Researcher: Which surface does this minibinder cover on its target, a bacterial DUF4325 domain-containing protein?

Target: MKERFPLVRFGPQLWTRDLARKIRTDISALLEKLQAGDELAIDAKGVEVFDYSFANELFGKTILSLASEYAGRFVVIEHLTPYAHENLQKALESLGLQMIERRGTALRLLGKVHPADQATFDALRNTKTPTSAATLATVLGVNLTAMNERLTKLTSMGVIRREKAVSPAGRELYEYRLLS

Starting binder: DDDDDDDDEERRRRRRQVVYRRMDEEGQKYHQELHRELSDESGNEFDQEEFDRRMDEYEEKMKREVERELAEIDQ

Predicted complex (target, then binder):
Amino acid sequence: MKERFPLVRFGPQLWTRDLARKIRTDISALLEKLQAGDELAIDAKGVEVFDYSFANELFGKTILSLASEYAGRFVVIEHLTPYAHENLQKALESLGLQMIERRGTALRLLGKVHPADQATFDALRNTKTPTSAATLATVLGVNLTAMNERLTKLTSMGVIRREKAVSPAGRELYEYRLLS
Amino acid sequence: DDDDDDDDEERRRRRRQVVYRRMDEEGQKYHQELHRELSDESGNEFDQEEFDRRMDEYEEKMKREVERELAEIDQ
């Protein structure tokens, strides 16, 4: 299921941590009603600006909740202005967090993105089917332990999907893909 | 006449954007300085409640200042 949450109903200029907490309460209520695999799209259309402190409180705490309380759910951001994008990027970088921006059908990784994380994300974009950690490790030329650590990190932040699958040999394994 | 009104509204919009950008830049600086101040208490856990209280106090004062500036622009 996909839900949409328009930010502009709170105004075209969004700032203060107090406002961010009130909005996050609404977002958390929606996330609680979603199931694993479901997506919430935060829509910034009509929002001219939100400041750094607002982004830090709203998006930082929301992404952290996806690693715990709302595990398996996804949150994406759409329609950022350049200034809002700049502040979101700074806030995520300062917190060591990542988030998905969707532009039409294109997905982009925002925040504290190590080159290895970006390479993993790009490799998943280039595959047309869900892909195992072993296959990704081979494609990227990294050992499996390192690949599993990267995939666990990306999964815990809700920026990639992890699904149970059965190999051709009949063994259970995890496969990974981008949000679609 | 309508063209003049559109130009005046665009000038006011730009002036508001300057106010918001300044607010954001000053707020980022305060945020970072406060975080550093409360982190310099080494050996202790970061006092999130005090950080939140101080940030909320700061932002409430800044809100009144920003609202005053915006009202002057809209006069």

Modeller: The binder's two helices cover a patch of loops and helices, with the target's aromatic Trp15, Tyr52 and Tyr83, acidic Glu48, Asp51 and Glu57, and basic Arg17 and Arg21. All structures and binding effects here are computed and would need experimental confirmation. Each step mutates the template, the best binder so far.

Researcher: What consequence do p.Tyr20Gln, p.Arg21Ile, p.Asp24Lys and p.Glu59Lys together have?

Modeller: Predicted binding becomes far weaker, with no reliable pose. In the template, Asp24 hydrogen-bonds to the target's Tyr83, Asn87 and Tyr52 backbone, and Glu59 to its Ser53 and Arg17 backbone. Lysine cannot accept such bonds, a plausible cause, though four mutations share the blame.

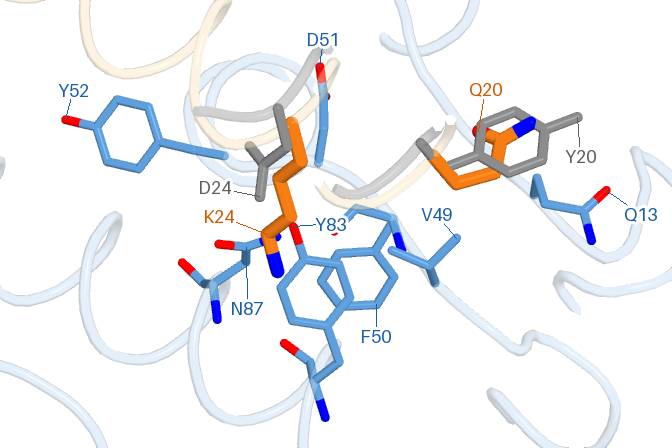
Binder p.Asp24Lys and p.Tyr20Gln, laid onto the template's pose near target Gln13, Asp51 and Tyr83, with old side chains gray, new ones orange and target residues blue. The close-ups each come from a single predicted structure, whose polar contacts are dashed; a bond that most other predictions lack is treated as absent in the text.

Researcher: Will p.Gln17Arg, p.Tyr20Leu, p.Met23Ile and p.Asp24Pro let the binder engage more strongly?

Modeller: No, far less strongly in the prediction, and the placement is uncertain. Proline lacks Asp24's hydrogen-bonding side chain and may distort the first helix, but its effect is not isolated.

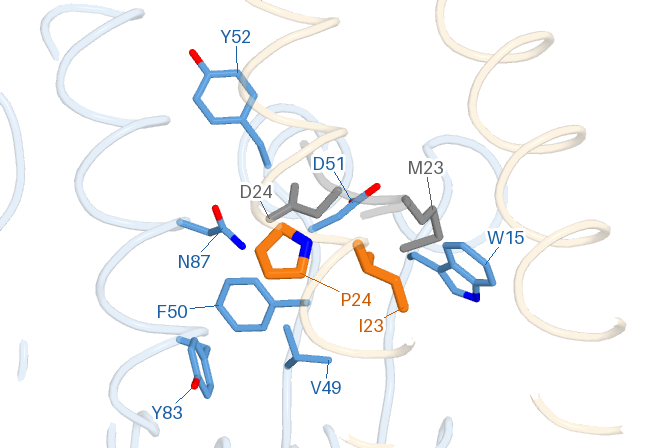
Binder p.Asp24Pro and p.Met23Ile near target Trp15, Asp51 and Tyr83.

Researcher: Does the p.Met23Trp variant bind more tightly or more loosely than the template?

Modeller: Neither; it is predicted to bind about as well. Met23 rests against the target's Trp15 and Asp51, while tryptophan finds no lasting partner. New links, from binder Gln28 to target Lys90 and binder Asp56 to target Arg17, may compensate.

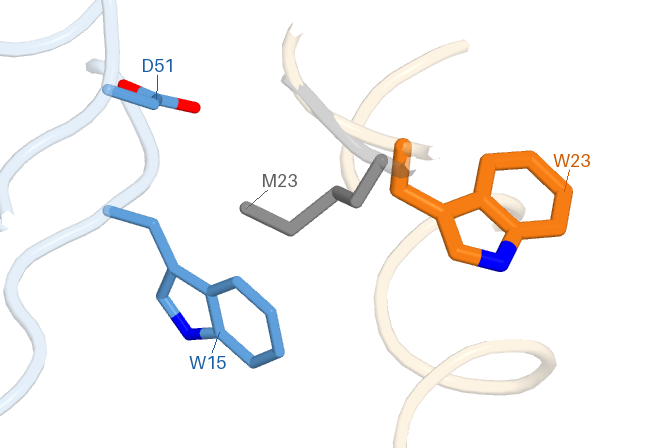
Binder p.Met23Trp near target Trp15 and Asp51.

Researcher: Could p.Asp24Asn, p.Gln28Ile, p.Asp56Ser and p.Glu59Asn cost the binder some grip?

Modeller: Yes, the modelled grip loosens greatly, and the binder shifts. Positions 24 and 28 both lose their hydrogen bonds to the target's Asn87, Ser56 gives up a salt bridge to its Arg21, and Asn59 leaves its Thr16 and Arg17. Replacement contacts, including those with target Glu86, apparently fall short.

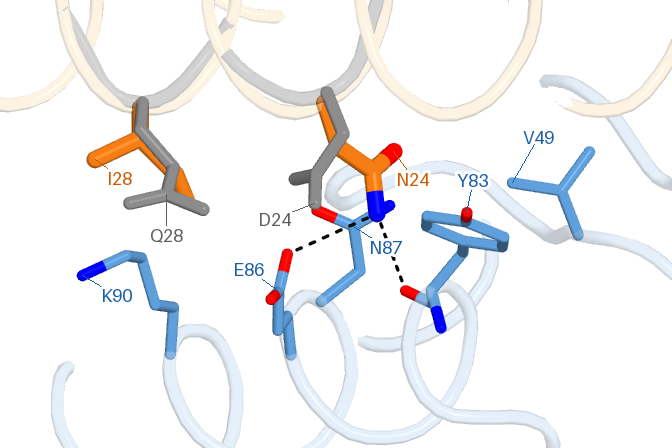
Binder p.Asp24Asn and p.Gln28Ile near target Tyr83, Glu86 and Lys90, with the old binder laid onto the new pose.

Researcher: Do p.Gln17Glu, p.Met23Ile, p.Asp24Asn and p.Asp52Phe leave binding unchanged?

Modeller: No, computed binding drops sharply, and no dependable pose emerges. Gln17 hydrogen-bonds to the target's Glu48, which glutamate might repel, and Phe52 removes an acid near the target's Arg17. Either could contribute.

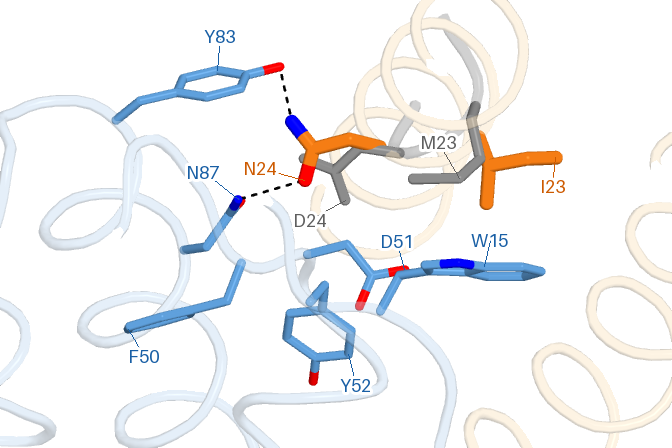
Binder p.Asp24Asn and p.Met23Ile near target Trp15, Asp51 and Asn87.

Researcher: Is the effect of p.Met23Asn on affinity positive, negative or null?

Modeller: Positive, as predicted, so this becomes the template. The smaller, polar asparagine still touches the target's Trp15 but no longer packs against its Asp51. Binder Asp56 gains a salt bridge to target Arg17, but it does so with Trp23 too, so the contacts do not fully explain the gain.

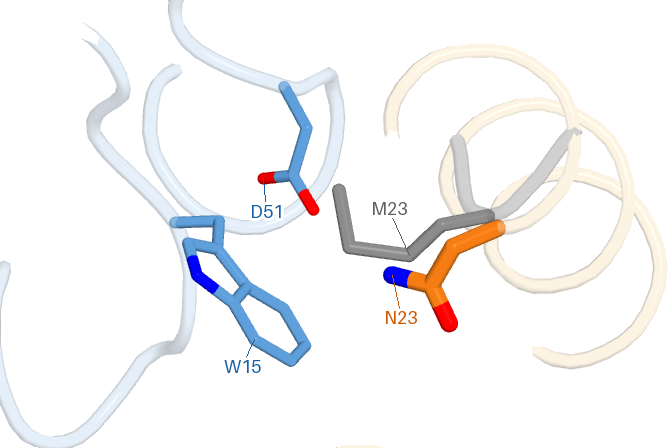
Binder p.Met23Asn beside target Trp15 and Asp51.

Researcher: What consequence does p.Asp24Asn have alone?

Modeller: Essentially none for predicted binding, so Asp24 stays. The amide keeps the hydrogen bonds to the target's Tyr83, Asn87 and Tyr52 backbone, and removes a like-charge pairing with its Asp51. Hydrogen bonding seems to matter more than charge here, and the earlier losses involving Asn24 probably depend on its companions.

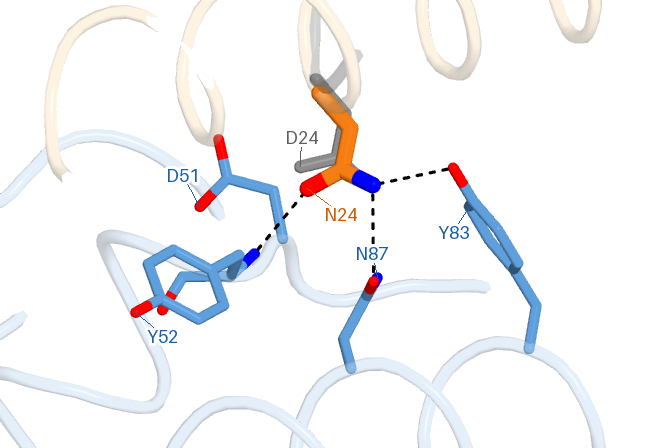
Binder p.Asp24Asn among target Asp51, Tyr52, Tyr83 and Asn87.

Researcher: Will p.Met55Leu let the binder engage more strongly?

Modeller: No, about as strongly in the model, and it is not kept. Both hydrophobic side chains lie against the target's Arg17. Elsewhere, binder Gln17 and Asn23 lose contact with target Glu48 and Trp15, respectively, at no evident cost.

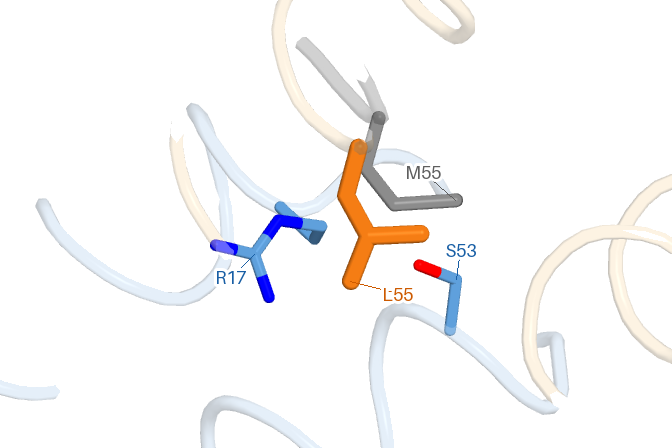
Binder p.Met55Leu near target Arg17 and Ser53.

Researcher: With p.Gln17Leu, p.Tyr20His, p.Asp52Glu and p.Met55Leu, is binding tighter or looser?

Modeller: Tighter, by prediction, and all four enter the template. Leu17 trades the hydrogen bond to target Glu48 for hydrophobic contact with target Val49. The longer Glu52 keeps a salt bridge to the target's Arg17 and also reaches its Lys61, despite nearing its Glu57. His20 and Leu55 preserve their predecessors' contacts, and binder Glu67 now meets target Trp15. No single mutation can claim the gain.

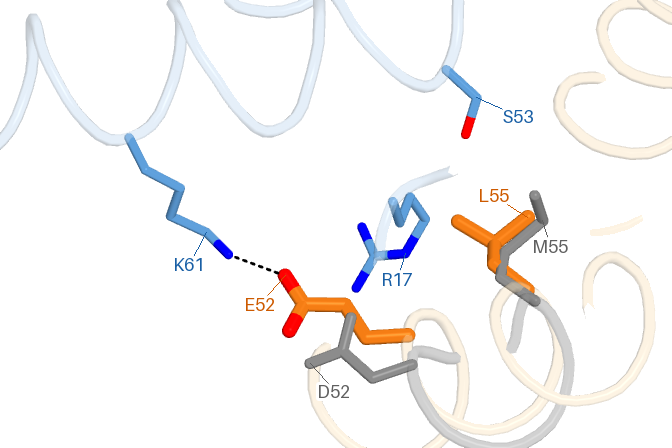
Binder p.Asp52Glu and p.Met55Leu near target Arg17, Ser53 and Lys61.

Researcher: Could p.Gln28Trp cost some grip?

Modeller: Yes, the predicted grip loosens. Tryptophan still lies against the target's Tyr52 but loses glutamine's hydrogen bonds to its Asn87 and Lys90, and binder Glu67 leaves target Trp15. The rigid, bulky ring may fit poorly here.

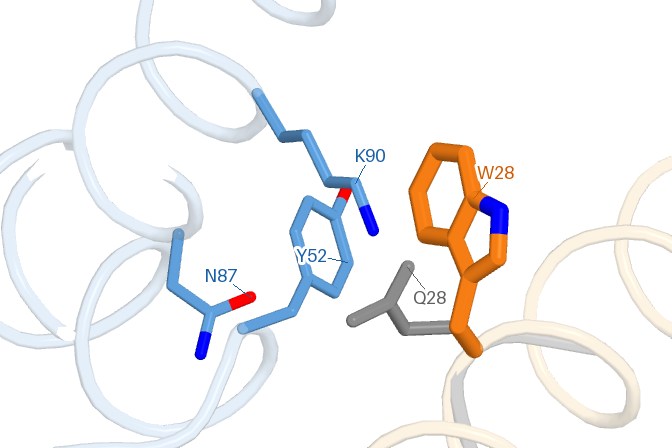
Binder p.Gln28Trp near target Tyr52, Asn87 and Lys90.

Researcher: Do p.Leu17Met, p.His20Phe, p.Glu25Pro and p.Gln28Met leave binding unchanged?

Modeller: No, predicted binding falls steeply, without a trustworthy pose. Glu25 has no stable target contact, but proline there could disrupt the helix right beside the binder's Asp24. That is a suspicion, since three contacting residues also change.

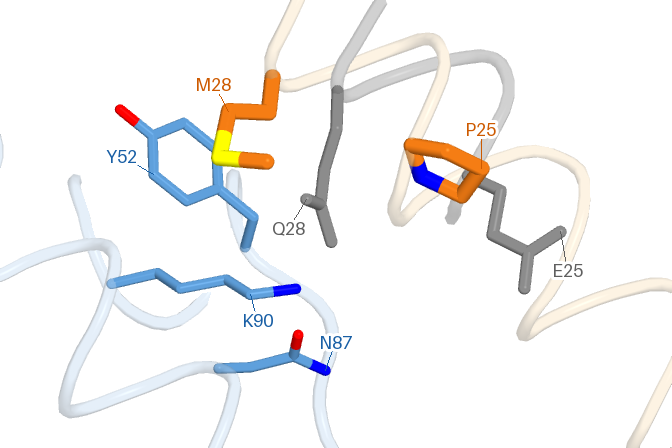
Binder p.Gln28Met and p.Glu25Pro with target Tyr52, Asn87 and Lys90.

Researcher: Is the effect of p.Arg13Lys, p.Leu17Phe, p.His31Phe and p.Glu67Asp positive, negative or null?

Modeller: Strongly negative for computed affinity, with the pose unresolved. The original residues touch the target's Glu48, Val49, Tyr52 and Trp15, respectively. The swaps look conservative but alter reach or bulk at each site; the contacts cannot say which matters.

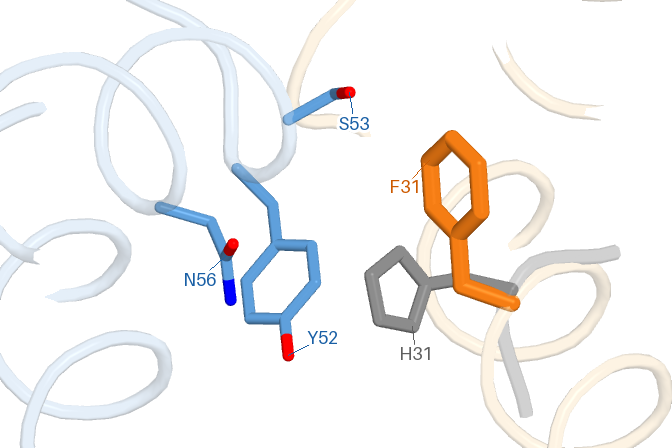
Binder p.His31Phe, laid onto the template's pose near target Tyr52, Ser53 and Asn56.

Researcher: What consequence do p.Leu17Met, p.Asp24Asn, p.Gln28Met and p.Ser39Ile have?

Modeller: Predicted binding is about the same, so the template stands. Met17 touches the target's Val49 and Glu48, Asn24 retains its hydrogen bonds, and position 39 makes no steady contact. Met28 loses glutamine's hydrogen bonds but packs against target Tyr52 and Lys90, suggesting that a flexible chain can serve. Tolerance of both methionines also strengthens the suspicion about Pro25.

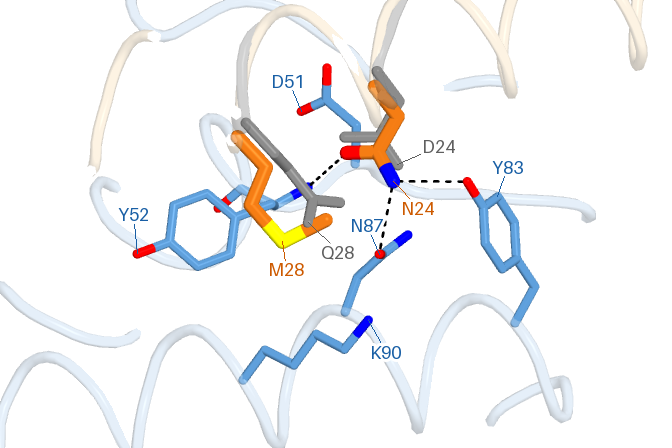
Binder p.Asp24Asn and p.Gln28Met near target Tyr52, Asn87 and Lys90.

Researcher: Will p.His20Tyr, p.His31Leu, p.Glu52Asp and p.Glu59Asp let the binder engage more strongly?

Modeller: No, far less strongly, the model predicts. The shorter Asp59 keeps its hydrogen bonds but leaves the target's Thr16 and sits near its like-charged Asp51. Asp52 keeps both salt bridges but stops packing against target Arg17, and binder Leu17 loses target Val49. Tyr20 and Leu31 retain the old contacts, so the size of the loss is only partly explained.

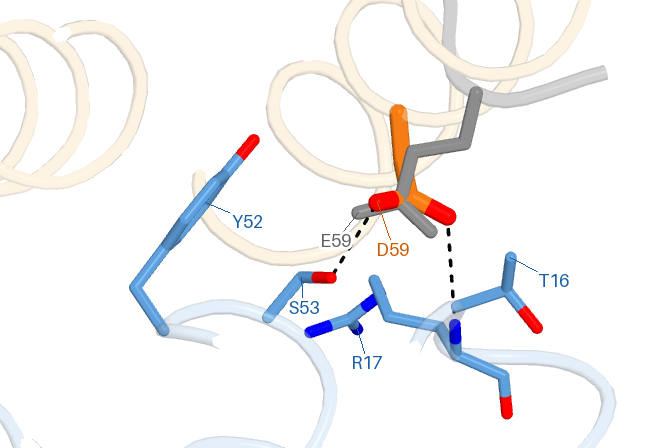
Binder p.Glu59Asp near target Thr16, Arg17 and Ser53.

Researcher: With p.His20Phe, p.Arg21His, p.Asn23Gln and p.Glu52Asp, is binding tighter or looser?

Modeller: Neither; expected binding is similar, and none is kept. Phe20 spreads beyond the target's Gln13 and Trp15 to neighbours including Val49 and Phe50. His21 still touches target Tyr83, and Gln23 hydrogen-bonds to target Asp51. Asp52, however, loses target Lys61, so gains and losses may cancel.

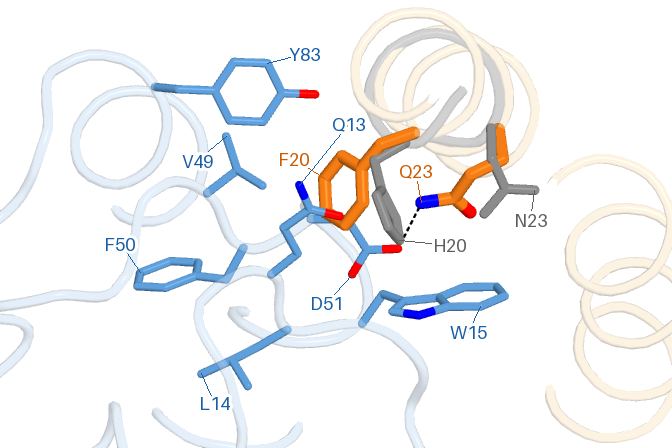
Binder p.His20Phe and p.Asn23Gln near target Gln13, Trp15, Val49 and Asp51.

Researcher: Could p.Glu52Arg cost some grip?

Modeller: Yes, the computed grip loosens greatly. Both salt bridges, to the target's Arg17 and Lys61, disappear, and the new arginine only grazes Arg17, probably because positive charges repel. On the other helix, Gln28 loses its hydrogen bonds and His31 leaves target Tyr52.

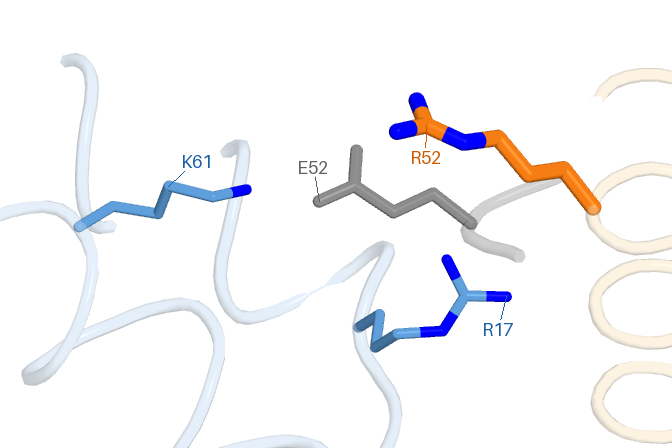
Binder p.Glu52Arg near target Arg17 and Lys61.

Researcher: Does p.Gln32Phe leave binding unchanged?

Modeller: Yes, about unchanged in the prediction, so Gln32 stays. Phenylalanine reaches the target's Tyr52, where glutamine has no consistent contact. Binder Gln28 and His31 already cover that ring, which may leave little to gain.

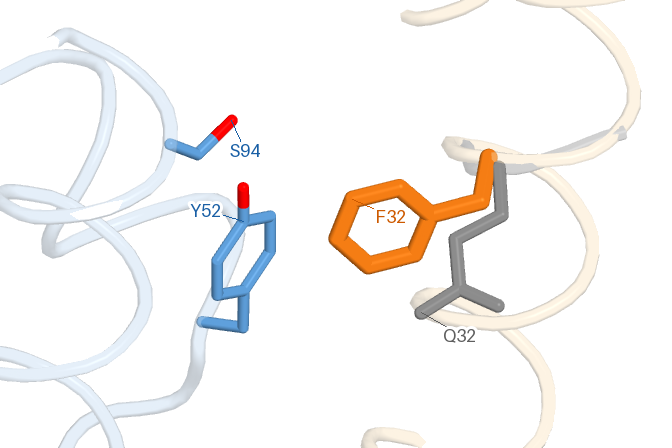
Binder p.Gln32Phe near target Tyr52 and Ser94.

Researcher: Which design is best overall?

Modeller: The one carrying p.Gln17Leu, p.Tyr20His, p.Met23Asn, p.Asp52Glu and p.Met55Leu. It is predicted to bind far better than the start, with a confidently modelled interface.

Final binder: DDDDDDDDEERRRRRRLVVHRRNDEEGQKYHQELHRELSDESGNEFDQEEFERRLDEYEEKMKREVERELAEIDQ

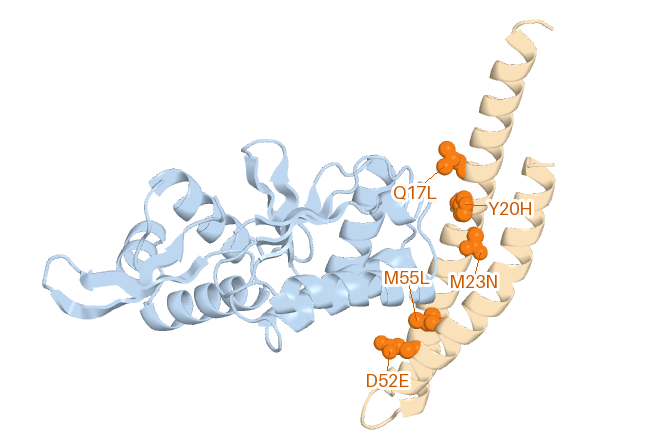
The final complex, with the target pale blue, the binder pale orange and side chains that differ from the start as orange spheres.

Researcher: What does this target want from a binder?

Modeller: On the binder's first helix, the predictions favor aspartate or asparagine at 24, hydrogen-bonding to the target's Tyr83, Asn87 and Tyr52 backbone. They favor leucine or methionine at 17 against target Val49, a ring at 20 beside target Trp15, and asparagine over methionine at 23. Glutamine at 28, or perhaps methionine, covers target Tyr52 alongside His31.

On the second helix, they favor acids at 52 and 56 facing the target's Arg17, Arg21 and Lys61, with leucine or methionine at 55. Glu59 seems worth keeping, though it changes only in groups, and Lys63, Val66 and Glu67 cover target Trp15.

They disfavor arginine at 52, tryptophan at 28 and, less certainly, proline within the first helix. Extra contacts alone do not guarantee better predicted binding.